The target is glutaredoxin 4 from Buchnera aphidicola subsp. Schizaphis graminum, and the binder is a small designed protein of 83 residues.

Target sequence, possibly one domain of the full protein: MNVIEKIERQIKDNIILIYMKGTPQSPSCGFSAQAVQALSICGEKFAYVDILENLDIRKELPRYANWPTFPQLWIKGELIGGCSIILEMLENGELKKIISNAVLNSK

Starting binder sequence: GDDDFYSDEEEELADLLGPLVRFLRRQGPRPMTRDEALREVRRLKRNADEFFPPRQRGAGRRLYRYSDEQIADVLYRILRELQ

Computed backbone of the complex, before any changes:
């Protein structure tokens, strides 16, 4: 399976997905750490892909998404944004709203 | 691309530039000179609402902490890396 098919399957199969450096338990950079902490505050389960263990994805996802950085938050197959956007949406309450709606509409 | 050579400021800029990068790349692939990148940064600062939807406007305002030249350098490097 080529890398684009892998990415498309990942974003299709996971309602809430973060591509990040490291894991939620052991983030490898400050931006990934802050983003995953913000997600954890929202209280819903989420999937992740550690791009340091998936170098094909690390290389191709920025081109696929037209988004240059990690982390990347994807909800219901749509890119929400990177660290700064995730943190702003946490602060203004929009992150919890979009996550809760996504989980509710998938049941 | 996302190498250790980025300073903390450059990493923040790259993160903040996501919406502009998406906008520019969706217009189709084309080479962009450094002067063109500078022009796009100035356009971004004048028209931030076009590039940052309501849920992202605080992030967009943080770009004003940086000079046009700092932002343009990072934008230019990103677009070359995504070629």

Every structure here is a computed model, and every verdict on binding is a prediction drawn from how well a structure prediction model rated the interface; nothing was measured in a lab.

## E81K + L82I

The first mutant, E81K + L82I, was expected to weaken binding relative to the reference, which at this point was the starting design. Both positions are on the binder's helix 4. In the reference, Glu81 made a hydrogen bond through its backbone to the target's Arg63, and Leu82 packed against the target's Pro62. Lys81 had no lasting contact, and Ile82 only grazed Pro62 and Arg63. Away from the changes, the binder's Asp15 also stopped packing on the target's Phe31. One plausible factor is charge: Lys81 put a positive side chain near the positive Arg63. The mutant was dropped and the reference stayed.

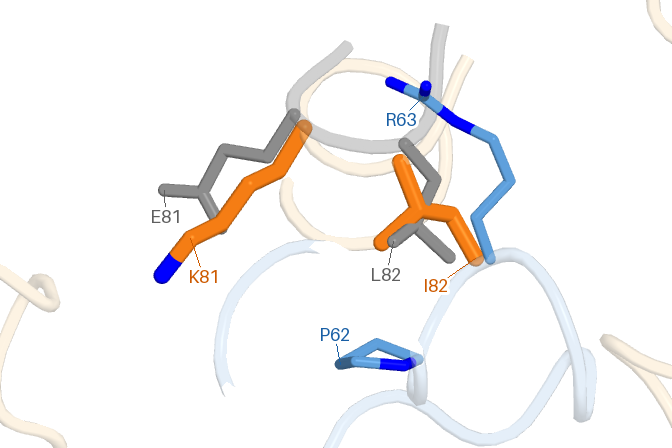
Close-up of E81K and L82I, with the old side chains in gray, the new ones in orange and the target's Pro62 and Arg63 in blue. The close-ups each come from a single predicted structure, whose polar contacts are dashed; only those that persist from model to model count as bonds in the text.

## G18Y + P19Y + Q56V

Of the two, the reference and the G18Y + P19Y + Q56V mutant, the better predicted binder was the reference. Gly18 and Pro19 are on helix 1, where Pro19 packed on the target's Trp67; Gln56, in a loop, packed on the target's Ile85. Tyr18 took over the contact with Trp67 and added Leu79, while Tyr19 came only loosely near Ile80 and Ile85. Val56 kept Ile85 and gained Met89. The whole binder shifted, though, and Asp15 lost its packing on Phe31 and its side-chain hydrogen bond to the target's Ser84. Two bulky rings side by side may have forced that shift, but the three changes can't be separated. The reference was kept.

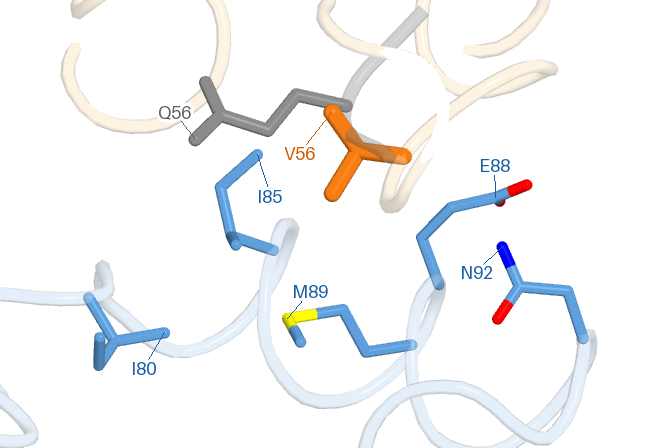
Close-up of Q56V, with the target's Ile80, Ile85, Glu88, Met89 and Asn92.

## A14L + R22H

The predicted outcome of A14L + R22H was a large destabilization of the complex with the target. Both residues are on helix 1. Ala14 had been lightly touching the target's Pro68 and Thr69, and Leu14 packed properly on Thr69. Arg22 had lain across the target's Asn66, Trp67 and Leu79. His22 held on to the first two and formed a backbone-to-backbone hydrogen bond with Asn66, but no longer reached Leu79. The binder's Pro19 even picked up the target's Ile85. One lost contact set against several gains doesn't account for so steep a fall, so the cause stays open. The reference was unchanged.

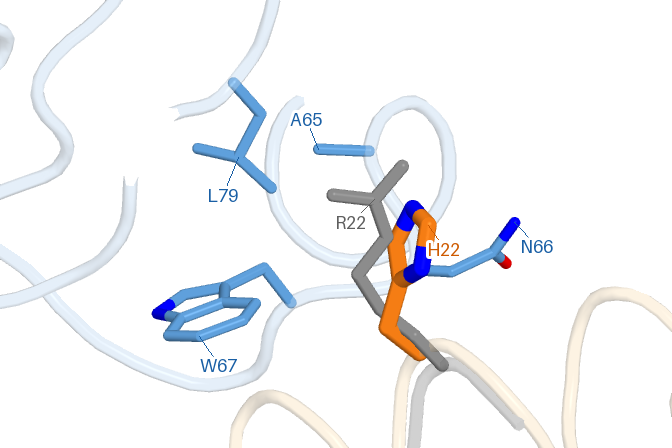
Close-up of R22H, with the target's Ala65, Asn66, Trp67 and Leu79.

## R26S + E81M

The R26S + E81M mutant behaved as a binder equivalent to the reference, by prediction. Arg26, on helix 1, had only brushed the target's Asn66, and Ser26 didn't touch the target at all. On helix 4, Met81 kept the backbone hydrogen bond to Arg63 and added packing on the target's Pro68. Elsewhere, the binder's Arg55 gained a backbone hydrogen bond to the target's Asn92, while Asp15 lost Phe31 and Val21 lost Pro68. An uncharged, greasy side chain at 81 seems compatible with a neighborhood that includes a proline. With no predicted gain, the reference carried on as before.

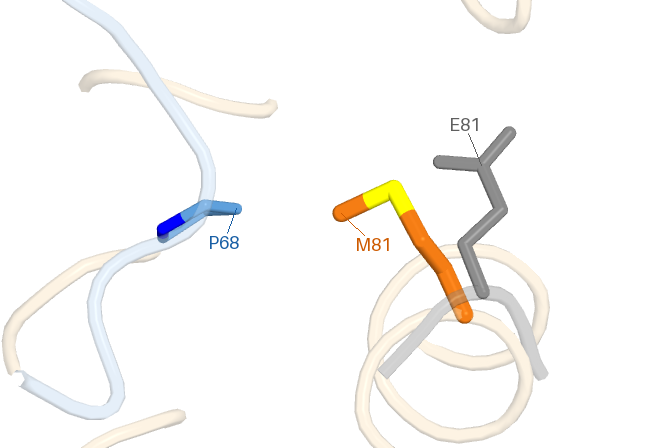
Close-up of E81M, with the target's Pro68.

## A14V + A59V

In this model, A14V + A59V appeared to leave the binder no better or worse at binding the target. On helix 1, Val14 packed on Pro68 and Thr69, which Ala14 had barely met. At the start of helix 3, Ala59 had offered the target's Glu88 a backbone hydrogen bond; Val59 gave that up and packed on the target's Ser84, Ile85 and Glu88 instead. Glu81 also lost its backbone hydrogen bond to Arg63. A fair inference is that the added nonpolar packing roughly paid for the lost hydrogen bonds. The reference was retained.

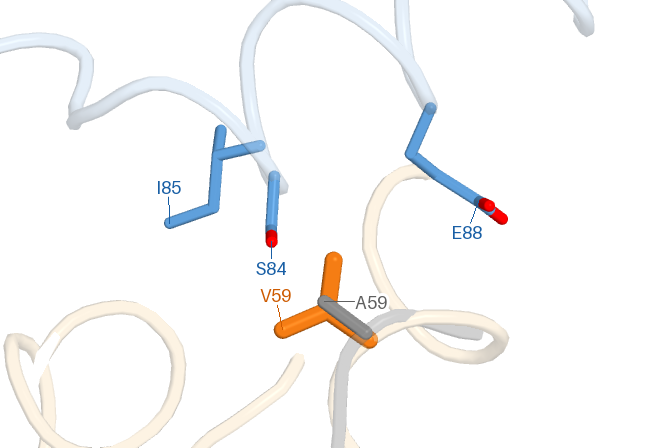
Close-up of A59V, with the target's Ser84, Ile85 and Glu88.

## D15K + L82R

It was the D15K + L82R mutant whose binding was assessed next, and that binding was predicted to be far weaker than the reference's. Asp15, midway along helix 1, had packed on the target's Phe31, Cys83 and Ser84, and its side chain hydrogen-bonded to the backbone of Cys83 and Ser84 as well as to Ser84's side chain. Leu82 had packed on Pro62. For the mutant, the model couldn't settle on a trustworthy arrangement, so there are no new contacts to read. Replacing an acid with a positively charged side chain probably cost the hydrogen bonding at 15, but Arg82 may share the blame. The reference stood.

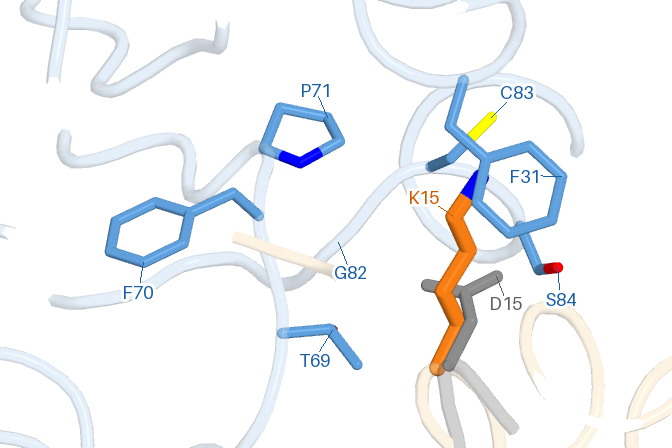
Close-up of D15K, laid onto the earlier design's pose, with the target's Phe31, Thr69, Phe70, Pro71, Gly82, Cys83 and Ser84.

## R25A + G58K

The R25A + G58K mutant was expected to improve binding. Arg25, on helix 1, had both packed on and hydrogen-bonded to the target's Asn66; Ala25 kept only the packing. Gly58, on helix 3, had met Glu88 through a backbone hydrogen bond. Lys58 preserved that and added a salt bridge to the target's Glu91. Leu82 also gained packing on Asn66, while Val21 lost Pro68. The new pairing of opposite charges at 58 is the likeliest source of the gain, although the two changes were made together. This mutant became the new reference, so Ala25 and Lys58 were carried forward.

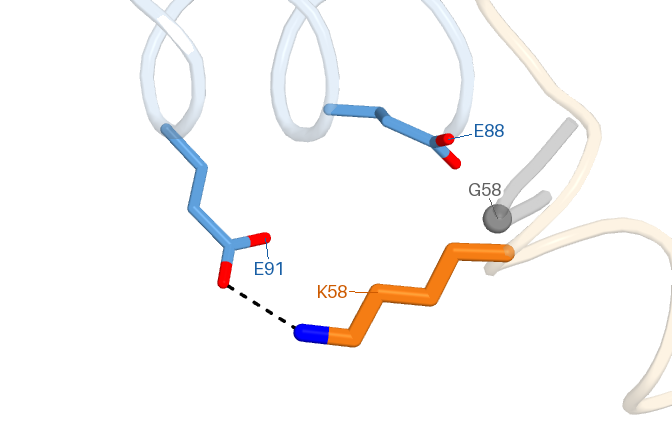
Close-up of G58K, with the target's Glu88 and Glu91.

## E50A + K58G

Of the two, the new reference and the E50A + K58G mutant, the better predicted binder was the reference. Glu50 is in a loop and touched nothing on the target, and neither did Ala50. Gly58 kept the backbone hydrogen bond to Glu88 but, with no side chain to offer, lost the salt bridge to Glu91. Val21 gained packing on Asn66, and Asp15 lost Phe31. Since position 50 makes no contact, the missing charge pair at 58 is the more likely reason for the decline. Lys58 stayed in the reference.

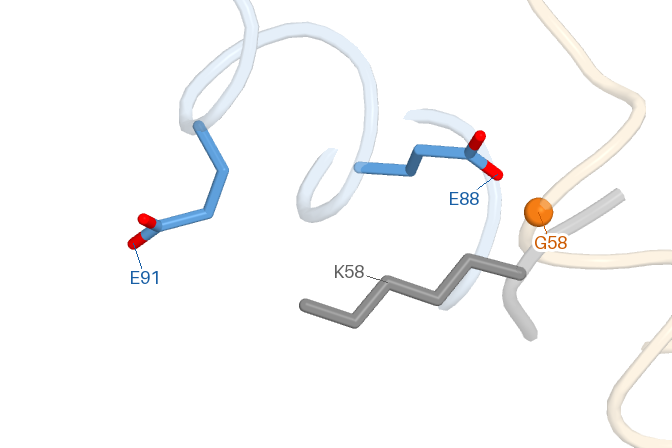
Close-up of K58G, with the target's Glu88 and Glu91.

## P19M + A25S

The predicted outcome of P19M + A25S was a complex with the target left unchanged. Both positions are on helix 1. Pro19 had packed on Trp67, and Met19 did the same while also reaching Ile85. Ser25 packed on Asn66 just as Ala25 had. Serine is nearly as small as alanine, which may be why that contact carried over so easily. The extra reach of methionine brought no predicted benefit, and the reference was not replaced.

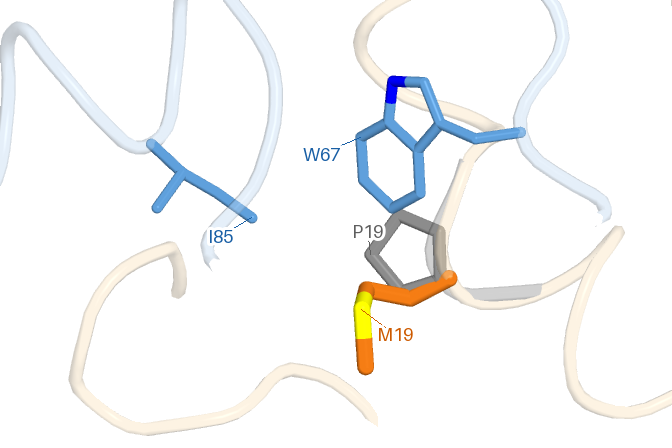
Close-up of P19M, with the target's Trp67 and Ile85.

## D3E + R55T

The D3E + R55T mutant behaved as a binder equivalent to the reference, according to the model. Asp3, in the loop at the binder's start, had weak contact with the target's Arg58; Glu3 kept its acid there and also grazed Pro68 and Phe70. Arg55, in the loop before helix 3, had packed on Met89. Thr55 exchanged that for a backbone hydrogen bond to Asn92 and packing on the target's Glu94. Nearby, Lys58 packed on Glu88, and the binder's Arg62 hydrogen-bonded to Ser84. The contacts lean toward a gain that the prediction didn't show. The reference remained in place.

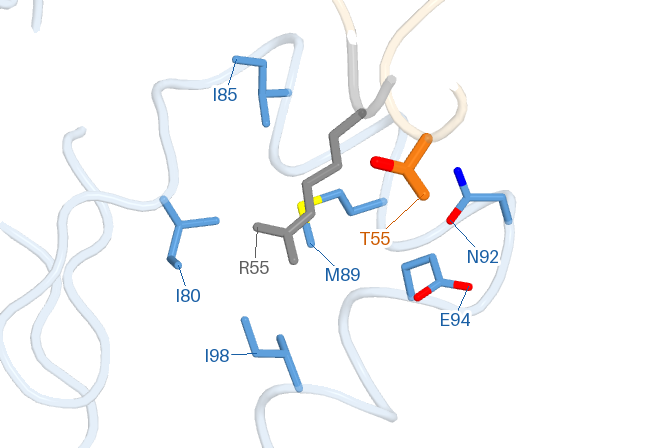
Close-up of R55T, with the target's Ile80, Ile85, Met89, Asn92, Glu94 and Ile98.

## R30K + P54A + L82R

In this model, R30K + P54A + L82R appeared to leave the binder worse at binding the target. The two loop positions had done little: Arg30 only skimmed Asn66, and Lys30 lost even that, while Ala54 stayed as loosely placed near Glu88 as Pro54 had been. On helix 4, Leu82 had packed on Pro62 and Asn66, whereas Arg82 made a hydrogen bond to Asn66 and no longer packed on Pro62. Asp15 lost Phe31, despite gains at Val21, Lys58 and Arg62. A charged side chain is probably a poor replacement for a greasy one against Pro62. The reference kept Leu82.

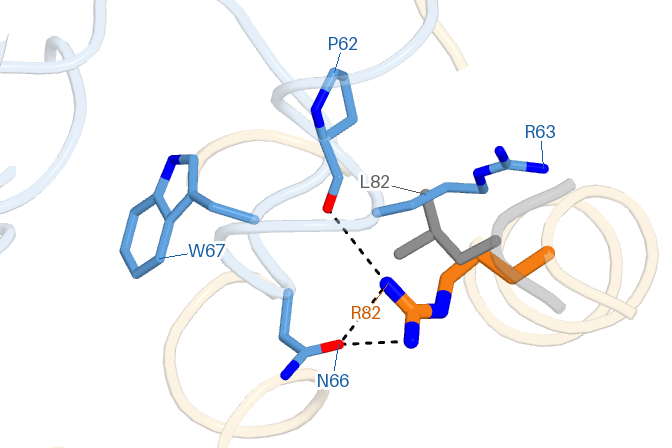
Close-up of L82R, with the target's Pro62, Arg63, Asn66 and Trp67.

## R55S + R61E + Y64L

It was the R55S + R61E + Y64L mutant whose binding was assessed here, and that binding was predicted to be on par with the reference's. Ser55 swapped Arg55's packing on Met89 for a backbone hydrogen bond to Asn92 and packing on Glu94. Positions 61 and 64, both on helix 3, had no lasting contact with the target before or after. Val21 gained Asn66, and Lys58 packed on Glu88. Changes at residues that don't touch the target would be expected to matter little unless they disturb the binder's own fold. The reference was not updated.

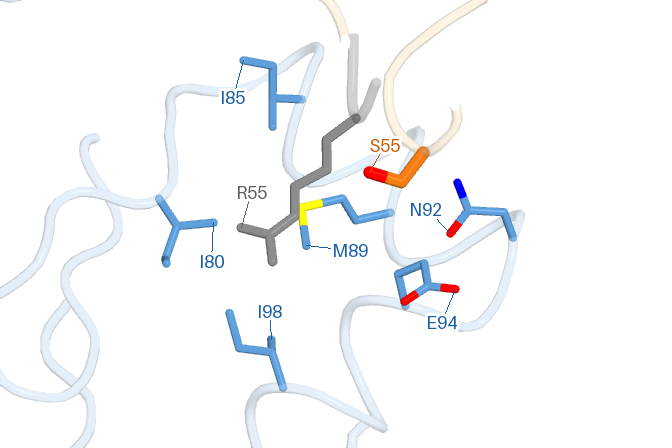
Close-up of R55S, with the target's Ile80, Ile85, Met89, Asn92, Glu94 and Ile98.

## G18D + R55V + R57T

The G18D + R55V + R57T mutant was expected to weaken binding, and by a large margin. In the reference, Gly18 sat lightly against Asn66, Trp67 and Pro68, Arg55 packed on Met89, and Arg57, at the start of helix 3, gave Glu88 a backbone hydrogen bond. The model found no dependable placement for the mutant, so what Asp18, Val55 and Thr57 would do at the interface is unknown. With three changes at once and no contacts to compare, none can be singled out. The reference stayed put.

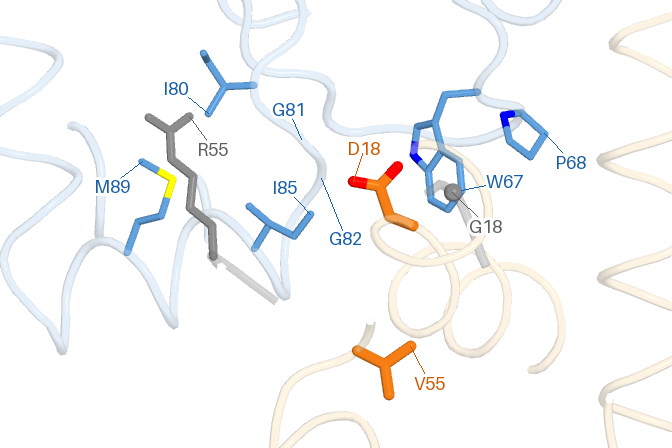
Close-up of G18D and R55V, with the target's Trp67, Pro68, Ile80, Gly81, Gly82, Ile85 and Met89.

## A48P + R55S + A59T

Of the two, the reference and the A48P + R55S + A59T mutant, the better predicted binder was the mutant. Position 48, in a loop, touched nothing on the target either way. Ser55 again traded Met89 for a backbone hydrogen bond to Asn92 and packing on Glu94. Thr59 kept Ala59's backbone hydrogen bond to Glu88, and its side chain added hydrogen bonds to Glu88 and to the backbone of Ser84, plus packing on Ile85. Arg62 also hydrogen-bonded to Ser84. Threonine is both small and polar, which may suit this spot, though the trial doesn't isolate it. Pro48, Ser55 and Thr59 all entered the new reference.

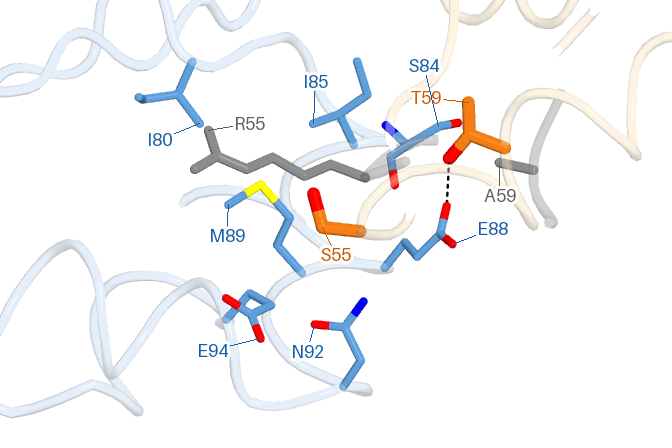
Close-up of R55S and A59T, with the target's Ile80, Ser84, Ile85, Glu88, Met89, Asn92 and Glu94.

## R22N + F23Y

The predicted outcome of R22N + F23Y was a complex with the target left unchanged. Arg22 now hydrogen-bonded through its side chain to the backbone of the target's Ala65 and packed on Asn66, Trp67 and Leu79. Asn22 kept the Ala65 hydrogen bond and the Trp67 packing, and added a backbone-to-backbone hydrogen bond with Asn66, but lost Leu79. Position 23 faced no target residue in either form. Asp3 gained a salt bridge to Arg58, while Asp15 lost its packing on Ser84. Asparagine is shorter than arginine but still polar, which may explain the even trade. The reference held.

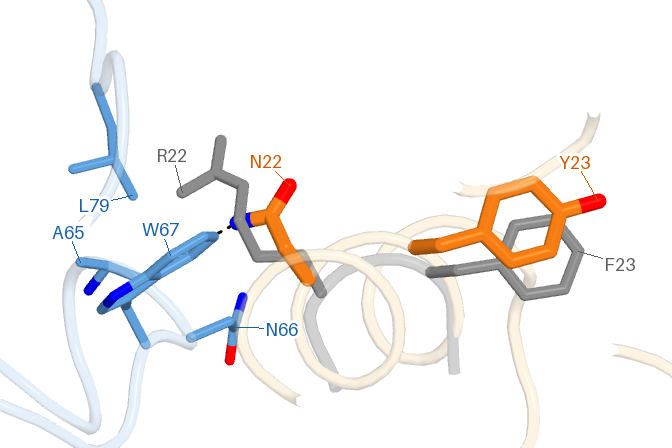
Close-up of R22N and F23Y, with the target's Ala65, Asn66, Trp67 and Leu79.

## D15H + P19F

The D15H + P19F mutant behaved as a badly compromised binder in the prediction. His15 still packed on Phe31 and picked up Thr69, but every hydrogen bond Asp15 had made to Cys83 and Ser84 was gone. Phe19 packed on Trp67 and Ile85, the same pair Pro19 had been touching. Arg62 also lost its hydrogen bond to Ser84. With contacts at 19 preserved, the loss of the acid at 15 is the likelier cause, though Phe19 can't be cleared completely. The reference kept Asp15 and Pro19.

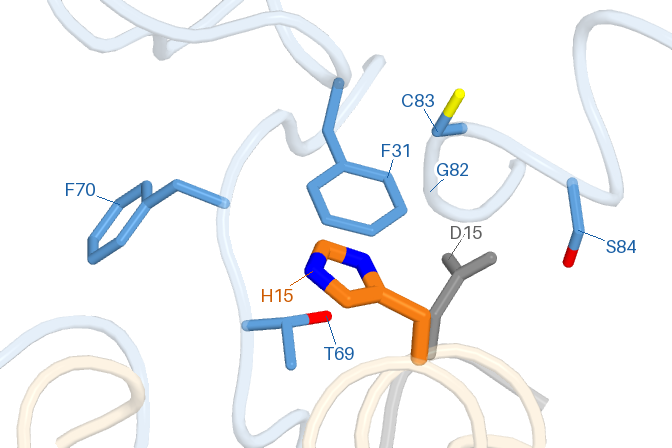
Close-up of D15H, with the target's Phe31, Thr69, Phe70, Gly82, Cys83 and Ser84.

## D2L + R22N

In this model, D2L + R22N appeared to leave the binder no better or worse at binding the target. Asp2, in the opening loop, had only light contact with Arg58; Leu2 packed on Pro68 instead, and the neighboring Asp3 formed a salt bridge with Arg58. Asn22 repeated its earlier pattern, holding Ala65, Asn66 and Trp67 without Leu79. Glu81 regained its backbone hydrogen bond to Arg63. Having a second acid next door may be why losing Asp2 cost so little. The reference was left as it was.

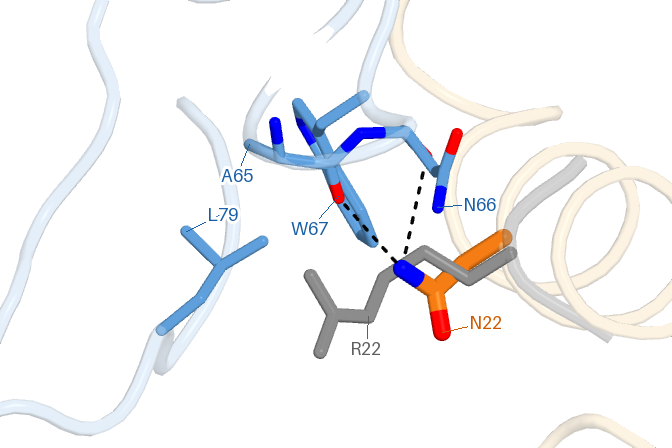
Close-up of R22N, with the target's Ala65, Asn66, Trp67 and Leu79.

## The final design

The best design overall is the reference set by A48P + R55S + A59T, which also carries R25A and G58K. It is predicted to bind better than the starting design.

Final binder sequence: GDDDFYSDEEEELADLLGPLVRFLARQGPRPMTRDEALREVRRLKRNPDEFFPPSQRKTGRRLYRYSDEQIADVLYRILRELQ

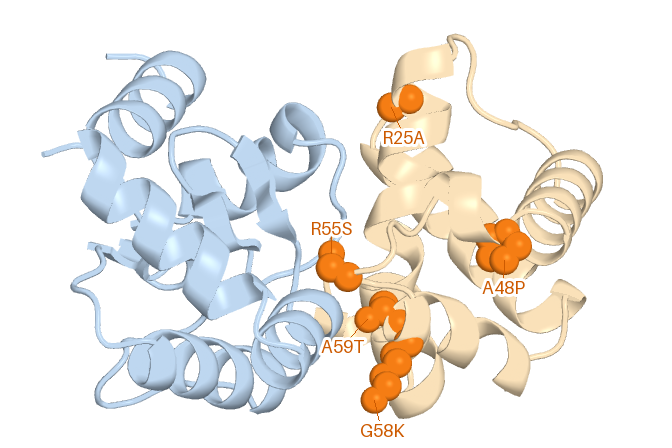
The whole final complex, with the target in pale blue, the binder in pale orange and the side chains that differ from the start as orange spheres.

## What this target wants from a binder

The predictions favor an acid at position 15, where aspartate hydrogen-bonds to the target's Cys83 and Ser84 beside Phe31. Lysine and histidine there both came with large losses, each alongside another change.

The start of helix 3 is the other key area. Lys58 can pair with the target's Glu91, and both adding and removing it moved the prediction in the direction that pairing suggests. Thr59 looks favorable against Ser84, Ile85 and Glu88, but it arrived with two other changes; valine there was merely neutral. Position 55 accepts serine or threonine, while valine was tried only in a failed combination.

On helix 4, the predictions favor leucine at 82, against Pro62 and Asn66. Arginine and isoleucine both appeared only in weaker mutants, always with company. At 81, methionine was tolerated, while lysine, near Arg63, is best avoided.

On helix 1, position 22 tolerates asparagine in place of arginine, but histidine came with a steep, unexplained loss. Small residues suit 25, next to Asn66. Proline or methionine serves at 19, against Trp67. Glycine is the safer choice at 18, since tyrosine and aspartate both featured in weaker mutants, though neither was tested alone.